Designing a minibinder for an actinomycete ABC transporter domain-containing protein

Target sequence: MTDNQPTSPKRRCSLQATGIHAGYKDGEDILSGVDLHARAGEVTTLIGPNGCGKSTLLKTLSKILAPRQGSVMVGEADLHAMNAKEAAQQVALLPQHPVAPDGLRVGELVARGRHPYQGRMRGLSPTDREIIAQACEATEIVDFLDRDIASLSGGQRQRVWLALALAQDTPVLLLDEPTTFLDPAHAMSMLELARAQARAGKTVVVVLHDLMLAGHYSDSMVVMKAGDIIARGAPKQALAPKVLAQAYGIEAEAWDDPLGDAPIIVPRRVLPSDN

Starting binder, 65 residues: MKFKDIDDLIEKVEKLSDEEIKAHKDDIIKQMGKHADDVEFFFEFKALPGEPKENFINFLEQLKK

Here is the predicted structure of the unmutated complex.
Amino acid sequence: MTDNQPTSPKRRCSLQATGIHAGYKDGEDILSGVDLHARAGEVTTLIGPNGCGKSTLLKTLSKILAPRQGSVMVGEADLHAMNAKEAAQQVALLPQHPVAPDGLRVGELVARGRHPYQGRMRGLSPTDREIIAQACEATEIVDFLDRDIASLSGGQRQRVWLALALAQDTPVLLLDEPTTFLDPAHAMSMLELARAQARAGKTVVVVLHDLMLAGHYSDSMVVMKAGDIIARGAPKQALAPKVLAQAYGIEAEAWDDPLGDAPIIVPRRVLPSDN
Amino acid sequence: MKFKDIDDLIEKVEKLSDEEIKAHKDDIIKQMGKHADDVEFFFEFKALPGEPKENFINFLEQLKK
Repeated sequence: MTDNQPTSPKRRCSLQATGIHAGYKDGEDILSGVDLHARAGEVTTLIGPNGCGKSTLLKTLSKILAPRQGSVMVGEADLHAMNAKEAAQQVALLPQHPVAPDGLRVGELVARGRHPYQGRMRGLSPTDREIIAQACEATEIVDFLDRDIASLSGGQRQRVWLALALAQDTPVLLLDEPTTFLDPAHAMSMLELARAQARAGKTVVVVLHDLMLAGHYSDSMVVMKAGDIIARGAPKQALAPKVLAQAYGIEAEAWDDPLGDAPIIVPRRVLPSDN
Repeated sequence: MKFKDIDDLIEKVEKLSDEEIKAHKDDIIKQMGKHADDVEFFFEFKALPGEPKENFINFLEQLKK
């Protein structure tokens, strides 16, 4: 009998971004003084229209992109003051478009999650093997370990990428649009896994486009537009009709769900612009 | 490929494809001096996300501290 329950992180750490300005190369700031607080034990979801800065924010939260101003704190530690290996011990990212080499087997890919903890040419420790096994069990990929990654379905590959991120064994987990291109069952399963990670103590930040999935799976939501945060709070506040009009230019109603805490969003029409 | 410092490497990498960058991996690592382990880590771990060229350039910018 295998235990699929997620493990608790070694240390519970909130994620605090303060005054983040960021952009690419010589371009203008895409983020213009963004603040974000994601709590340990919770799922915090970022929503907003395409081009509003969600992916740029996630890149600063994971040290892929250095902010021009501001700070990112994982607990008491400044993420951008760390080197790459140290940062990879604090934050794991499932990127929107992960890429793997041809011919790589699932087990080999997931084991790479332990690279941040390996100094030299040492092999996997017994602790590394246990963490990898737990990640594979949690994501239900144990039967795929000898499979070529290229041979997997989209849903299977997403679980493998999540397992890689879990094998990093970090207090913070970031998921960049993890449900895109998945059918409803696979999308819900991915978000259930993410929520289970939060309930085990991790700080989880997810970027989603689907408002109903965002409402259902989030403890807290942040709404972005044009490089700024325009609303934040529990799903009921973040998905209020006025917020959806401001963020997405749509008229929608928010109905009570008699069996849940998140509103049911009923879209009605696209709103006219001033021009 | 040859380069004299990180700024020169960034300039040259901007002109390369993702496949060309990978093909130069060992030459880049060999020339990085104190940063060689960091660059090797990037290619073994960080190159898995999409947009590997953009991510590599951002990584190199951060090494310039």

The target site combines helical residues, including A84, K85, L109, R112, H115, P116 and W161, with loops carrying Y24, K25, K63 to A66 and P95 to V99. The binder meets it mainly through helices 3 and 4 and the loop between them. All structures and outcomes here come from computer modelling, not measurement. Replacements are always in the binder, and the residues they contact belong to the target. The starting design is the first running best.

1. How does F41L+F45N+E54I fare? In helix 3, F41 lies against target A84, K85, H115 and P116, and F45 against R112, P116 and Q168; E54 in helix 4 touches Y24. Prediction: It scores far below the running best, with no reliable binding arrangement. Losing both aromatic rings probably leaves the surface around target P116 poorly covered.

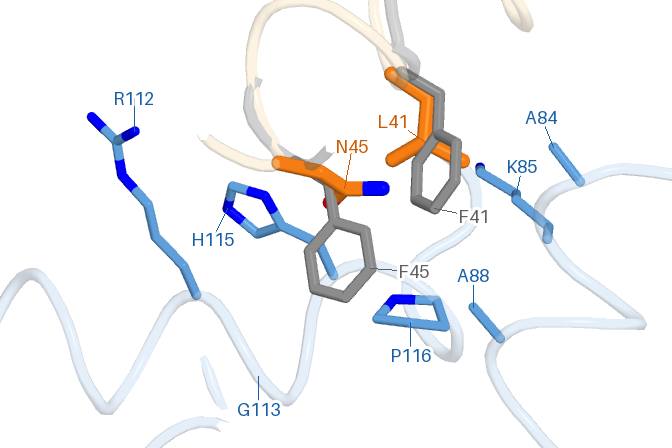
F45N and F41L, overlaid on the earlier pose near target A84, R112 and P116, with old side chains gray, new ones orange and target residues blue. Dashes in these pictures mark polar contacts in a single prediction; some don't hold up in repeat predictions, and the text doesn't count them.

2. What does F45L+L48Q do? F45 covers target R112, P116 and Q168, while L48, also in helix 3, rests on L109 and W161 and shares a backbone hydrogen bond with V99. Prediction: The design falls far below the running best and cannot be placed with confidence. Polar glutamine plausibly suits L48's greasy surroundings badly, though the smaller residue at 45 may also matter.

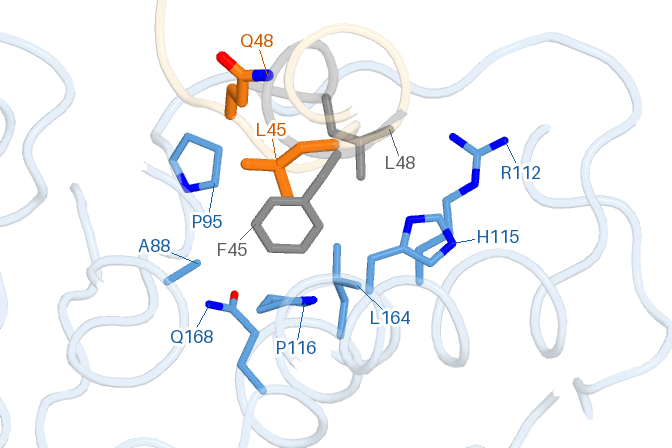
L48Q and F45L, overlaid on the earlier pose near target R112, P116 and L164.

3. What about E14Q+F41M+Q62E? E14 in helix 1 forms a salt bridge with target K25, and F41 covers the A84 and P116 patch. Q62 in helix 4 hydrogen-bonds to K63 and the backbone of K63 and I64, and touches A66. Prediction: Its score is far below the running best, and its position is uncertain. One possible cause is that glutamate, unlike glutamine, cannot donate hydrogen bonds to backbone carbonyls.

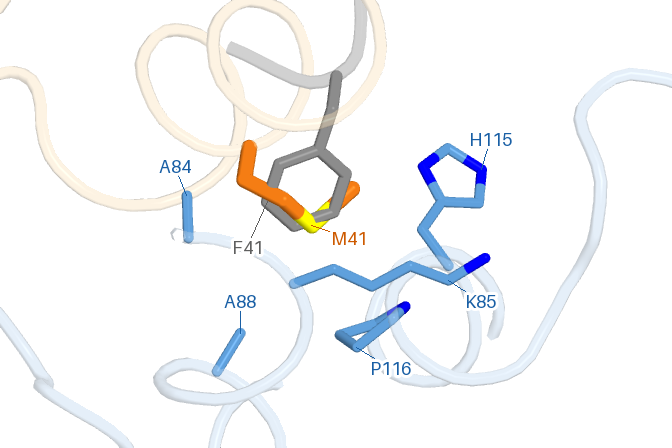
F41M beside target A84, K85, H115 and P116.

4. How does N58K+F59H compare? Both sit in helix 4, where N58 grazes target I64 and L65, and F59 grazes A84. Prediction: It scores far below the running best, without a dependable pose. Such faint contacts do not explain the drop.

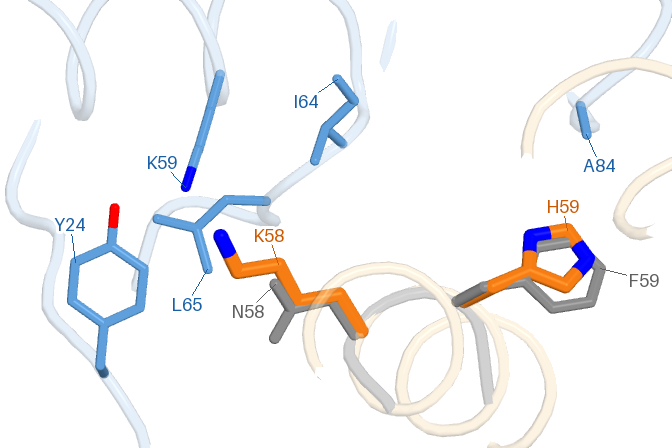
N58K and F59H, overlaid on the earlier pose near target I64, L65 and A84.

5. What follows from E14K+F45T? E14 pairs with target K25, and F45 lies against R112 and P116. Prediction: The model finds no convincing fit and puts it far below the running best. Lysine may repel K25, and threonine probably covers too little of the ring's patch.

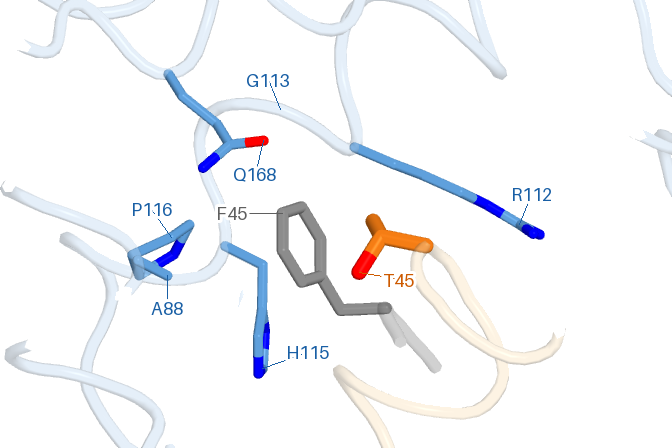
F45T beside target R112, H115, P116 and Q168.

6. Where does E44Q+G50A land? E44 in helix 3 has a backbone hydrogen bond to target R112, and loop residue G50 has one to H97. Prediction: Far below the running best, with no settled placement. Removing a negative charge near an arginine may hurt, as may restricting a loop glycine's flexibility.

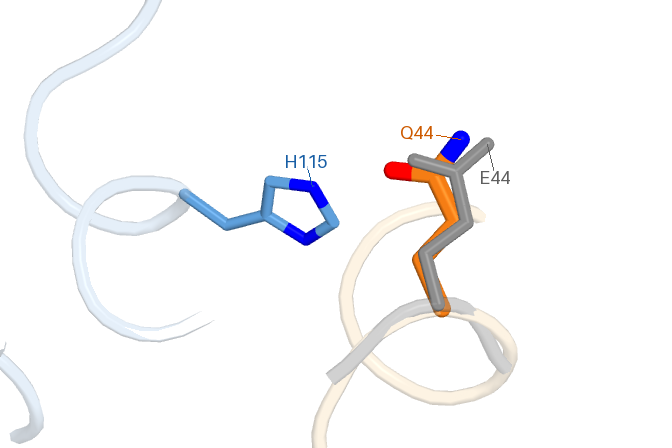
E44Q beside target H115.

7. How does H24N+E40D+K46I fare? H24 in helix 2 and E40 in helix 3 have no lasting target contact, and K46 in helix 3 only brushes S62. Prediction: It scores above the running best and takes its place. D40 forms a salt bridge with target R120, and L48 gains contact with R112; N24 stays free, while I46 grazes A84. The new charge pair is a plausible reason, but no replacement is tested alone.

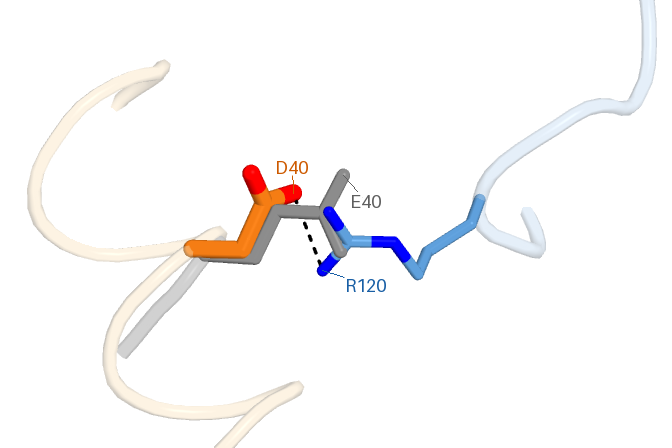
E40D beside target R120.

8. What does F41Y+E51D+Q62S do? F41 covers target A84 and P116, loop residue E51 forms a salt bridge with K59, and Q62 bonds to the K63 loop. Prediction: This one scores far below the running best and lacks a reliable pose. The shorter residues at 51 and 62 may not reach their partners, and tyrosine's hydroxyl may fit poorly.

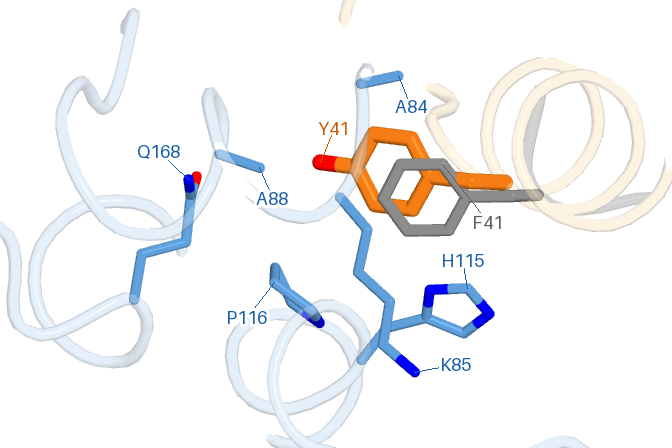
F41Y beside target A84, K85, H115 and P116.

9. What about A36D+F45W+N58V? A36 in helix 3 has no regular partner, F45 contacts target R112, H115, P116 and Q168, and N58 skims Y24, I64 and L65. Prediction: The score drops far below the running best, with the binding arrangement unresolved. Tryptophan may be too bulky, though the other replacements could contribute.

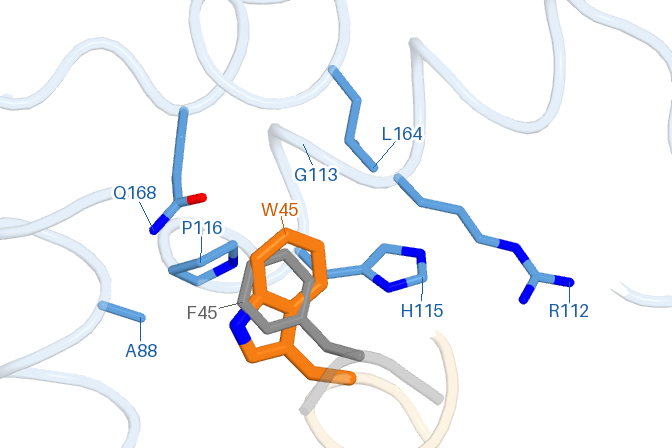
F45W beside target R112, H115, P116 and Q168.

10. How does F41M+P49Q compare? F41 touches target A84, K85, H115 and P116, and P49, at the end of helix 3, touches P95. Prediction: It scores above the running best and is carried forward. M41 keeps A84, K85 and P116, E44 picks up H115, and Q49 reaches I64 as well as P95. That extra reach may account for the gain. Methionine is tolerated here, which suggests design 3 suffers from its other replacements.

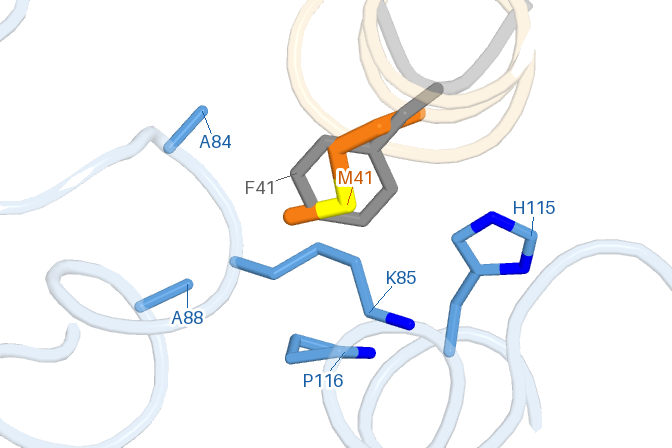
F41M beside target A84, K85, A88 and P116.

11. What follows from E44P+L48K? E44 now has a salt bridge and a backbone hydrogen bond to target R112, and touches H115 and R122. L48 nestles among P101, L109, R112 and W161. Prediction: With no trustworthy placement, it scores far below the running best. Proline removes the charge and may distort helix 3, while lysine brings positive charge into a largely nonpolar pocket beside an arginine.

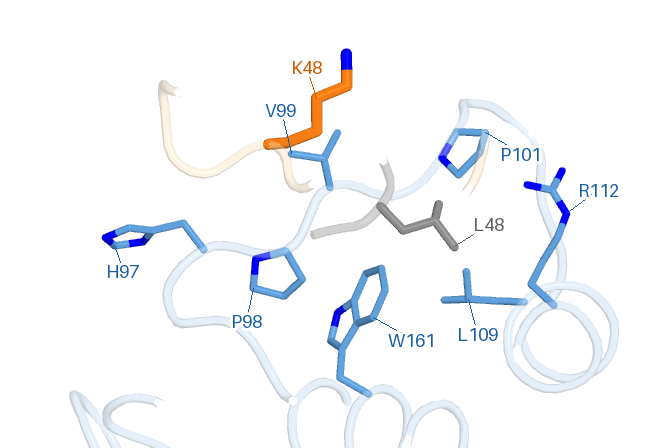
L48K, overlaid on the earlier pose near target P101, L109, R112 and W161.

12. Where does D40Y+F45R+N58A land? D40 currently hydrogen-bonds to target H115, touches R120 and forms a salt bridge with R122. F45 covers R112 and P116, and N58 grazes I64 and L65. Prediction: It lands far below the running best. Y40 touches G119 and R120 and hydrogen-bonds to R122, but the salt bridge is gone. R45 contacts A88 instead of the ring's patch, E44 loses its backbone bond to R112, and L48 loses L109. New contacts by binder D38 with A84 apparently cannot offset this disruption.

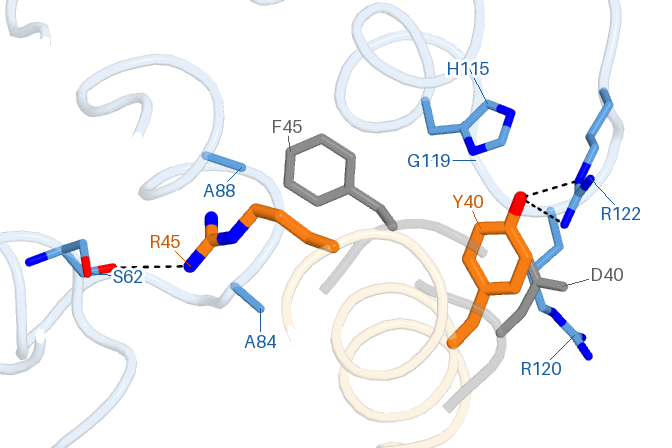
F45R and D40Y near target A88, H115, R120 and R122.

13. How does D40E+A47L+L48E fare? All are in helix 3: D40 pairs with target R122, A47 brushes V99, and L48 fills the pocket by L109 and W161. Prediction: The design scores far below the running best and has no clear pose. Burying glutamate in that pocket is the likeliest cost.

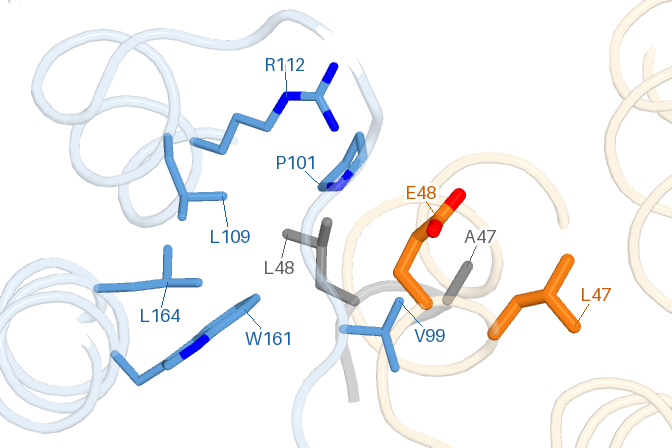
L48E and A47L near target V99, L109 and W161.

14. What does M41F+Q49L do? M41 contacts target A84, K85 and P116, and Q49 contacts I64 and P95. Prediction: It scores above the running best and succeeds it. F41 adds A88 and H115, E44 gives up H115, and L49 keeps I64 and P95. This design differs from the lower-scoring design 7 only by P49L, so leucine is favored over proline, probably because it reaches both nonpolar partners.

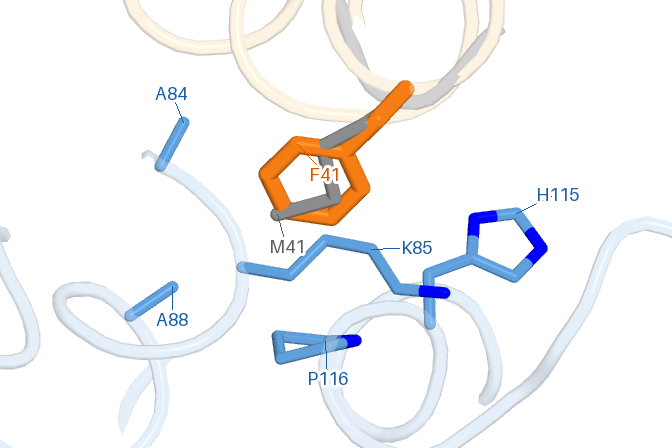
M41F beside target A84, K85, A88, H115 and P116.

15. What about F45V+L49Q+E54Q? F45 covers target R112, H115, P116 and Q168, L49 touches I64 and P95, and E54 touches Y24. Prediction: Its score is below the running best. V45 retains only H115, Q49 only P95, and Q54 still meets Y24; E44 gains H115, but L48 loses R112. Thinner nonpolar contact probably explains the decline.

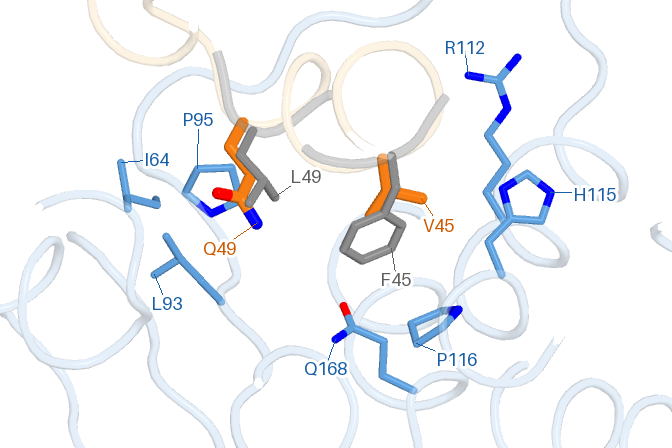
F45V and L49Q near target I64, P95, H115 and P116.

16. How does E44Y+Q62S compare? E44 bonds to target R112 through both backbone and charge, and touches R122; Q62 holds the K63 loop. Prediction: It scores far below the running best. Y44 keeps the backbone bond and lies against R112 and H115, but has no salt bridge, and S62 makes no lasting contact. F45, L48 and binder D37 lose H115, R112 and R120, respectively. Giving up both polar anchors is the likely reason.

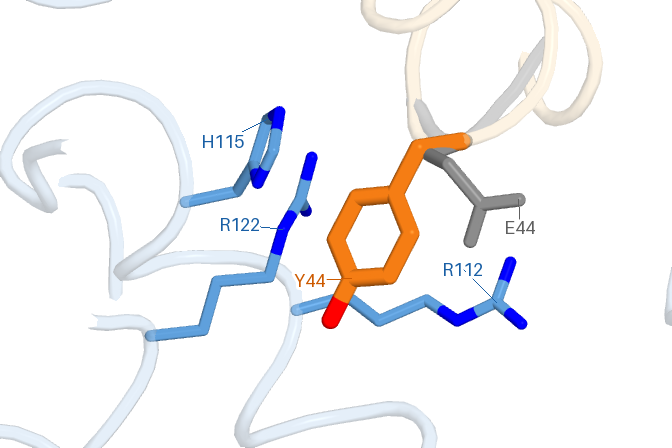
E44Y beside target R112, H115 and R122.

The overall best is design 14, which carries H24N+E40D+K46I+P49L. It scores far above the start, and its predicted interface is confident.

Final sequence: MKFKDIDDLIEKVEKLSDEEIKANKDDIIKQMGKHADDVDFFFEFIALLGEPKENFINFLEQLKK

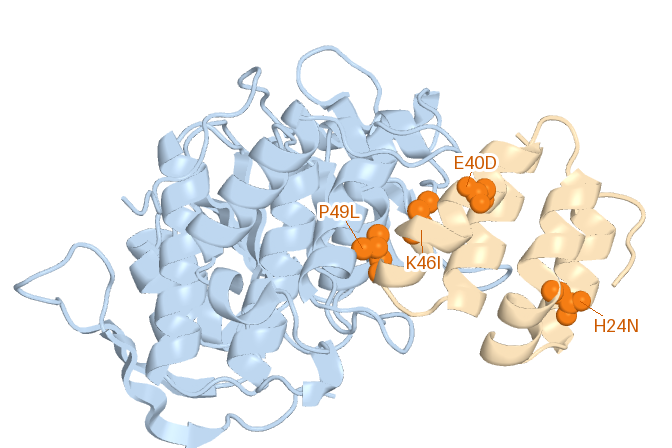
The final complex, with the target pale blue, the binder pale orange and side chains that differ from the start as orange spheres.

The predictions favor a nonpolar face on binder helix 3. Phenylalanine at 45 covers target R112, H115 and P116, and phenylalanine at 41 covers A84, K85 and P116, with methionine tolerated. Leucine suits both 48, beside L109 and W161, and 49, beside I64 and P95. Around this face, the best model pairs acidic binder residues with basic target ones: D37 with R120, D40 with R122, E44 with R112 and E51 with K59. Binder Q62 supplies hydrogen bonds to the target's K63 loop.

The predictions argue against replacing F45, putting polar or charged residues at 48, removing the acid at 44, or changing Q62. Every design that does so scores lower, although each also carries other replacements, so the individual costs remain inferences.